# Side-chain requirements of a minibinder against ARL15

The starting design is a 69-residue minibinder with two helices joined by a loop, set against ADP-ribosylation factor-like protein 15 (ARL15) from Pongo abelii.

Target sequence: MSDLRMTEAFLYMDYLCFRALCCKGPPPARPEYDLVCIGLTGSGKTSLLSKLCSESPDNVVSTTGFSIKAVPFQNAILNVKELGGADNIRKYWSRYYQGSQGVIFVLDSASSEDDLEAARNELHSALQHPQLCTLPFLILANHQDKPAARSVQEIKKYFELEPLARGKRWILQPCSLDDMDALKDSFSQLINLLEEKDHEAIRM

Starting design: NEKKEEMKEITKQYLKETIPLMMKASKIAKDMKEAGEIDDEAEEKFLMKMRKIRIQTKYFVEDMEEVLQ

Backbone model:
């Protein structure tokens, strides 16, 4: 363990030295936000995050079944903890909620009614969870390219979002892998909410 | 004994995930040095991999601490 930490530190310092030889200072810092990404199996969360990172999907995570995605944007870096959706992994989810600054929830807008009901229950649980209930939520209605996809208005009504999330900061957006510009815009809106929360904390 | 086996499994998964990331990051840094310039795309990939390693190490430490409690 200590050998790996020393190797990581050496590699980063070697990079900084090379950057200085190219007449550049340290790279500009961007604010980092630690986020958790949840959603049922089949919602498409892995595919969305992997495409945002321009990486192939990672199959292997730590023993608790999660994956770390570092998603760069011009004004921020999002450190996304993608949690596995399997039932036997859910008992570890609360370990990864701690310290999160925002929540990404992905649902399959074209799913069966049973799967949509399960997604509704999971979103309701997350919105009420003590470690998440005060955080901004980005809710992605994925698979909008499918003919069976429900509209954002249908999802908002079915999930009862207006009464349940009253007073909370949340965003509900349609998405699909076919429109990555819209997906990036949805994440930019989340970044704006995260920046607003930071600005409020400073004034207080 | 259950704690010992859990610790071994946590360590195994951490190394399995992190060593390939370190090797990939090292290769990107080496390629930039050989080219004699910093390519913006390569630099972004390098920094994101280093960040992922840092975050995975943080959770590895936290997982081990929880098992020992």

Helix 1, the loop and part of helix 2 lie along the target's N-terminal helix, covering its L4, L11, Y15 and F18. Helix 2 also crosses the target's strands at I68, A70 and I77, and salt bridges flank these nonpolar surfaces. All structures and binding changes described here are computed predictions, not laboratory measurements. Each variant is made from, and compared with, the best design so far, called the parent.

## The edges of the interface

E66Y replaces a glutamate near the binder's C-terminus that forms a salt bridge with target R95. According to the prediction, this variant binds far worse than the parent. It cannot be placed reliably on the target, so its contacts are unknown, but losing the charge pair is a plausible cause.

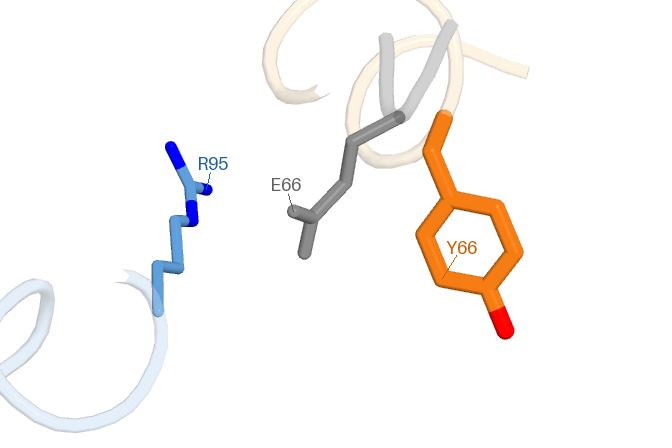
E66Y overlaid on the parent's pose near target R95, with the old side chain gray, the new one orange and target residues blue. These views use one predicted model apiece and draw its polar contacts as dashes; some don't hold up in repeat predictions, and the text doesn't count them.

D63V alters a nearby aspartate that only grazes target T63, T64, R95 and Y96. The predicted result is much poorer binding. No dependable pose emerges, and the aspartate's light contacts explain little, although its charge may complement R95.

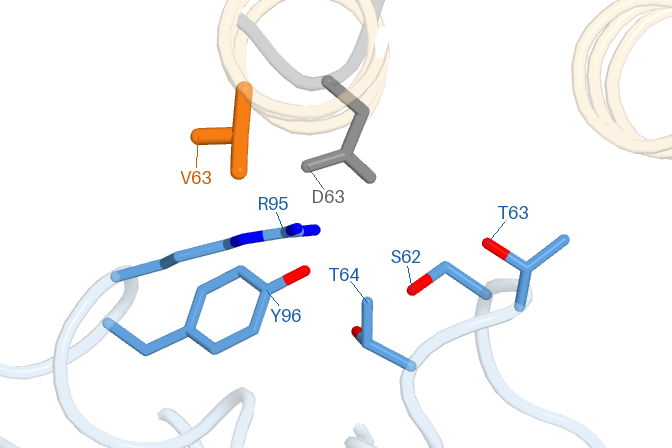
D63V overlaid on the parent's pose near target T63, T64, R95 and Y96.

In helix 1, K33L removes a lysine that pairs with target D14 and rests against F18. The computed verdict is unfavorable. The variant's placement is uncertain; leucine could offer F18 a nonpolar surface, but cannot supply the charge that D14 presumably prefers.

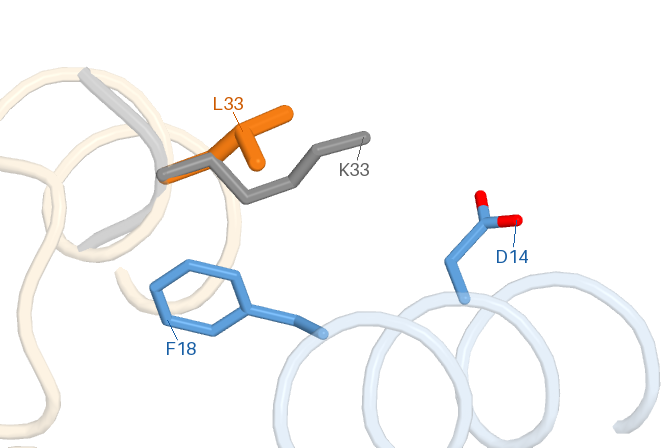
K33L beside target D14 and F18.

E43D and M48V together shorten two helix 2 side chains. E43 hydrogen-bonds to target Y15 and pairs with R19, while M48 lies against target A70, P72 and I77. The variant shows greatly reduced binding in the model, with no settled pose. Either replacement may lack the necessary reach, but their effects cannot be separated.

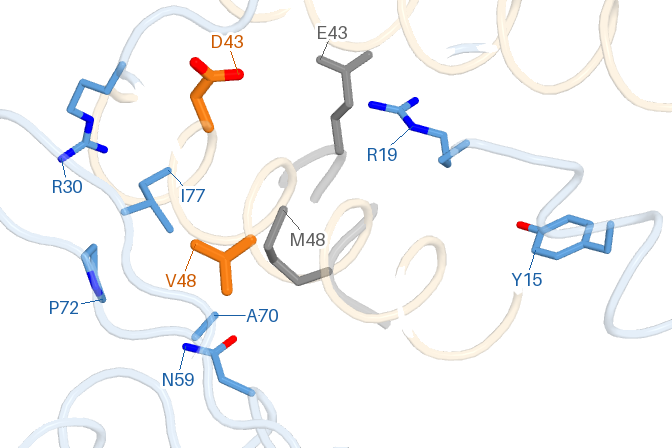
E43D and M48V with target Y15, R19, A70, P72 and I77.

I38M changes the loop residue nestled against target F18, R19 and C22, and E66D shortens the partner of target R95. Of parent and variant, the better predicted binder is the parent, by far. No reliable complex is obtained. Altered loop packing or a strained salt bridge could be responsible, and the starting design remains the parent.

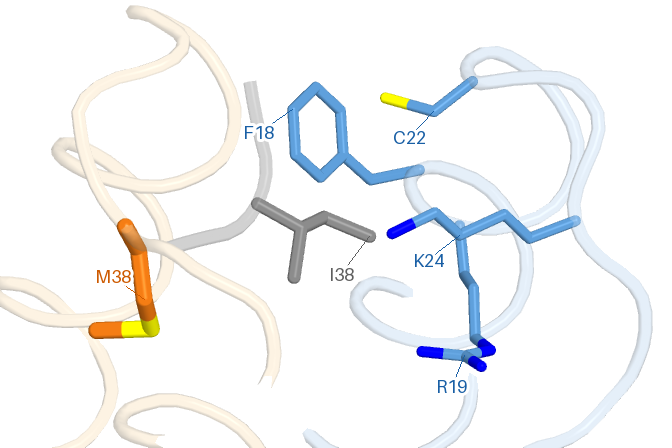
I38M overlaid on the parent's pose near target F18, R19 and C22.

## Helix 2 and the target's strands

R54P replaces an arginine paired with target E32, while Q56Y replaces a glutamate that just brushes target I68. Given these mutations, the variant is expected to surpass the parent in binding, and both are carried forward. Y56 lies against target F66 and I68 and hydrogen-bonds to the I68 backbone, a bond that binder K52 gives up. P54 loses the salt bridge and only skims target E8. Since proline usually strains a helix, the tyrosine's broader packing is the likelier benefit, although neither mutation is tested alone.

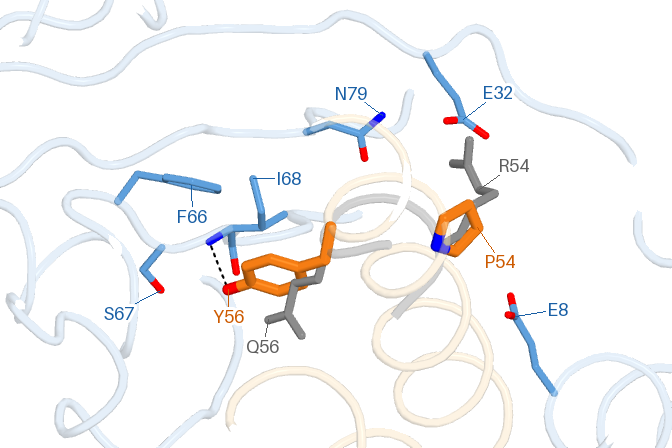
R54P and Q56Y with target E8, E32, F66 and I68.

K52E reverses the charge of a residue that now pairs with target E55 and touches I68 and A70. The prediction has this variant binding far better, and it becomes the parent. E52 keeps the I68 and A70 contacts, adds target K69 and hydrogen-bonds to the A70 backbone, while binder K49 takes over the salt bridge to E55. An acid probably suits the neighborhood of K69 better than another lysine does, especially as E55 still has a partner.

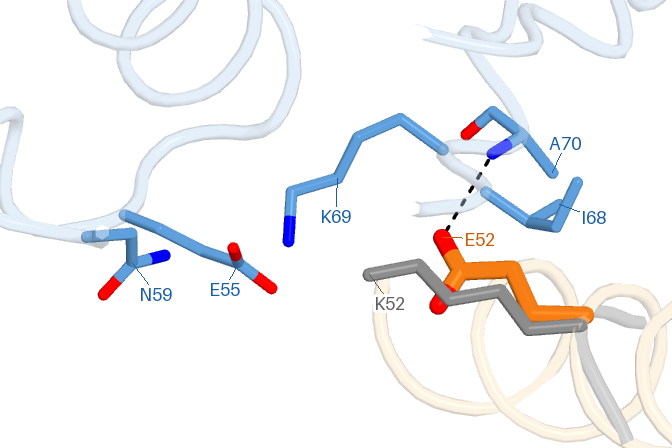
K52E with target E55, I68, K69 and A70.

## Packing along both helices

Y14L and M32E alter helix 1, where Y14 contacts target M1 and L4, and M32 contacts target Y15 and F18. The computed outcome is much poorer binding, without a trustworthy pose. A smaller side chain at 14 may leave a gap, and a charge at 32 may be costly beside aromatic rings.

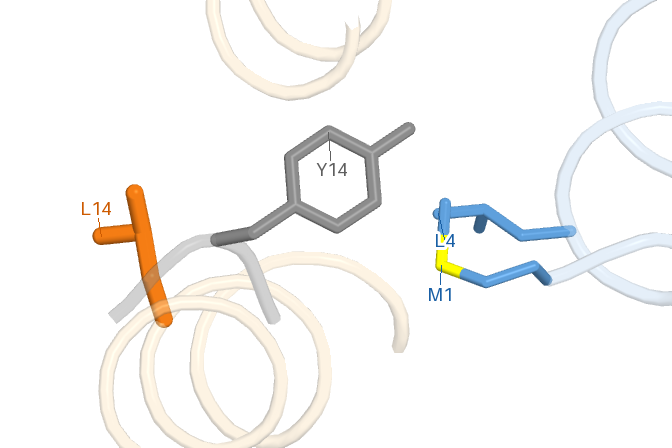
Y14L overlaid on the parent's pose near target M1 and L4.

M48I puts a branched side chain in place of the methionine spanning target A70, P72 and I77. The predicted verdict is strongly unfavorable. I48 still meets A70 and P72 but loses I77, suggesting that this site needs methionine's length and flexibility as well as its nonpolar character.

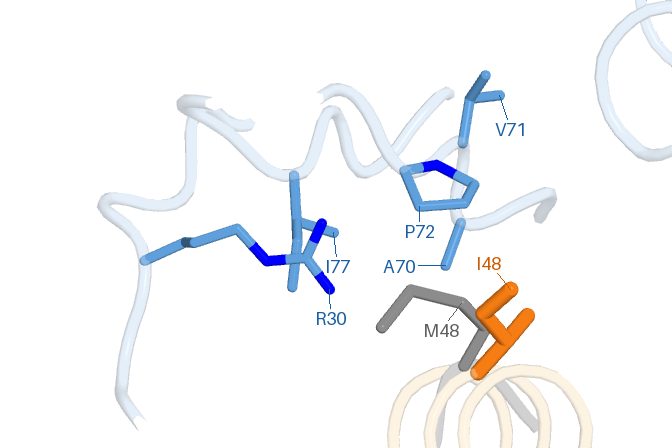
M48I with target A70, P72 and I77.

M22L, E44D and E62K are introduced together. M22 touches target L4, T7 and E8; E44 pairs with target R30 and touches P72; E62 has no persistent contact. The variant shows sharply reduced binding in the model, and its placement is unresolved. Shorter reach at 22 or 44 could matter, as could the charge reversal at 62.

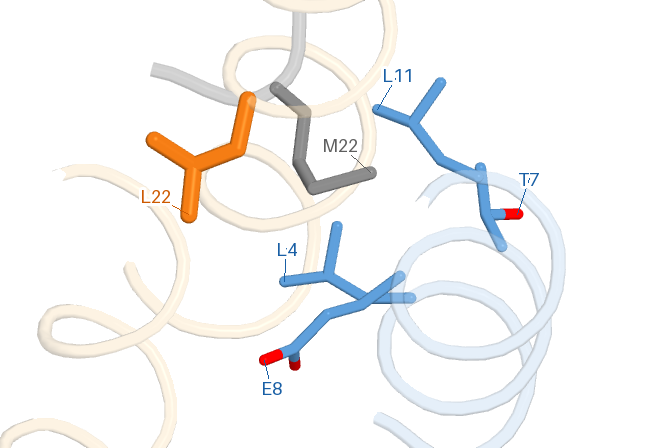
M22L overlaid on the parent's pose near target L4, T7, E8 and L11.

Another variant combines K4E, E52S and Y59F. Binder K4 makes no lasting contact, E52 lies along target I68 to A70, and Y59 meets target F66, I68, K81 and Y96, hydrogen-bonding to K81. Between the two designs, the prediction heavily favors the parent. The variant has no well-defined pose; removing the acid at 52 or the hydroxyl at 59 may cost useful polar interactions.

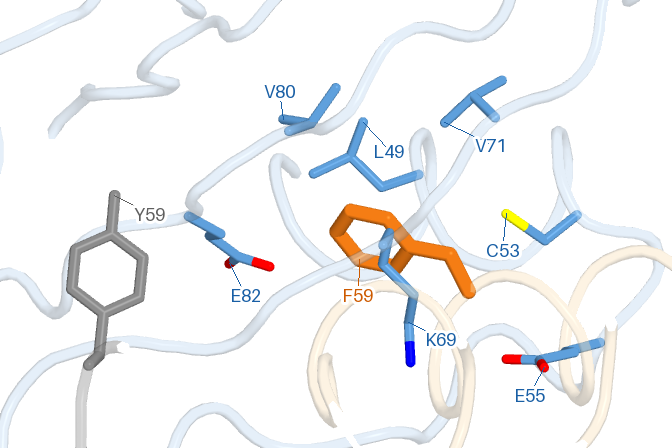
Y59F overlaid on the parent's pose, with target residues including C53, E55, K69 and E82.

A29L enlarges a helix 1 alanine that lightly touches target L11 and Y15. With this mutation, the variant is expected to fall far short of the parent in binding. Its contacts cannot be assigned, but leucine may crowd the close approach to the target's helix.

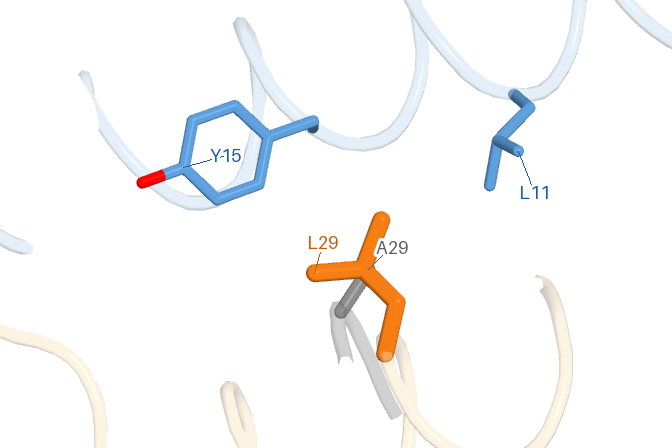
A29L overlaid on the parent's pose near target L11 and Y15.

## The surface around target R30, E32 and P72

E41Q neutralizes a glutamate that grazes target S54, and E44F replaces the one beside target R30 and P72. According to the prediction, the variant binds far worse than the parent. Q41 has no stable contact, and F44 keeps P72 but forfeits the R30 salt bridge, a likely contributor. New interactions elsewhere, including binder D40 with target K24, apparently do not compensate.

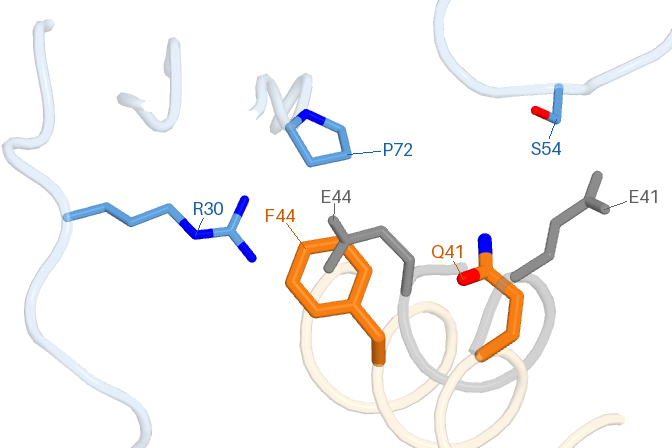
E41Q and E44F with target R30, S54 and P72.

E44G alone removes the side chain that meets target R30 and P72. The modelled result is poorer binding. G44 holds neither contact, which supports a role for the glutamate, although glycine may also loosen the helix.

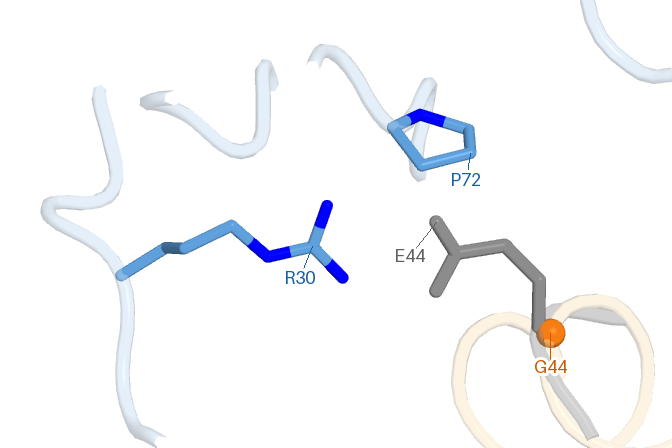
E44G beside target R30 and P72.

M48G removes the side chain covering target A70, P72 and I77, while E52D shortens the acid along target I68 to A70. The computed verdict is strongly unfavorable. G48 scarcely reaches A70, and D52 retains K69 and the A70 backbone bond but loses I68. Binder R51 also leaves target E32 and approaches the like-charged R30. Lost packing and this repulsion may both contribute.

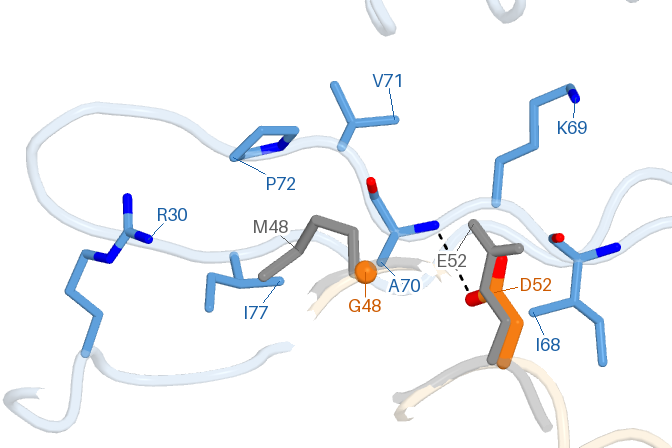
M48G and E52D with target R30, I68, K69, A70, P72 and I77.

E17N, R51I and P54R are made together. In the parent, E17 brushes target S62 and F66, R51 pairs with target E32 and touches A70, and P54 skims target E8. Of the two designs, the better predicted binder is the variant, and its mutations are kept. I51 rests on target A70 and I77, the restored R54 takes up the E32 salt bridge, and N17 only grazes target T64. The gain may come from dividing packing and charge pairing between 51 and 54 while ridding the helix of proline, but no single mutation can be credited.

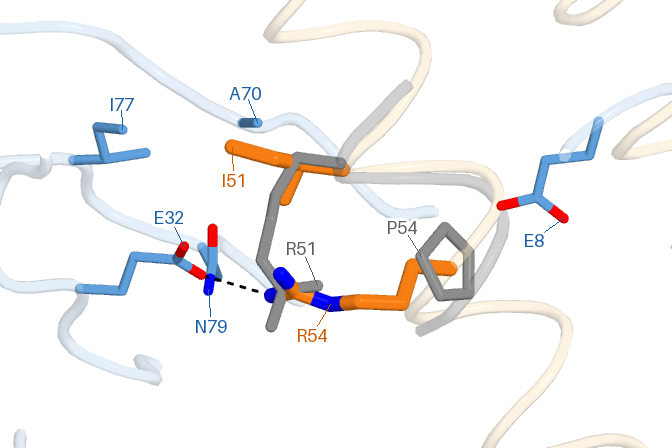
R51I and P54R with target E8, E32, A70 and I77.

## The interface as a whole

This last variant is the best overall and is predicted to bind far better than the starting design. It carries E17N, R51I, K52E and Q56Y, with position 54 returned to arginine.

Final design: NEKKEEMKEITKQYLKNTIPLMMKASKIAKDMKEAGEIDDEAEEKFLMKMIEIRIYTKYFVEDMEEVLQ

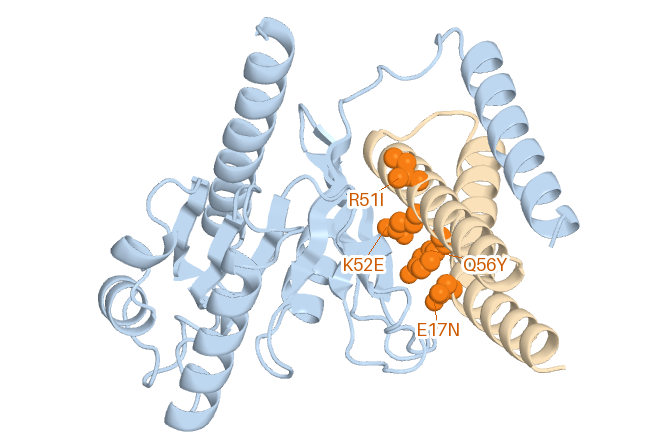
The final complex, with the target pale blue, the binder pale orange and side chains that differ from the start as orange spheres.

The predictions favor a helix 2 that fits closely against the target's strands. The clearest evidence, from single mutations, supports a long, flexible methionine at binder position 48 and glutamate over lysine at 52. Combined mutations suggest a nonpolar residue at 51 and tyrosines at 56 and 59, which both pack and form hydrogen bonds. Facing the target's N-terminal helix, the favored binder keeps a small residue at 29 and, less certainly, the hydrophobic Y14, M22, M32 and I38.

Around this core, the predictions favor complementary charges: binder K33, E43, E44, K49 and R54 opposite target D14, R19, R30, E55 and E32, respectively, and acids at 63 and 66 near target R95. They argue against removing these charges without a substitute partner, adding bulk at 29, or shortening side chains that reach the target, even by a mutation as conservative as M48I.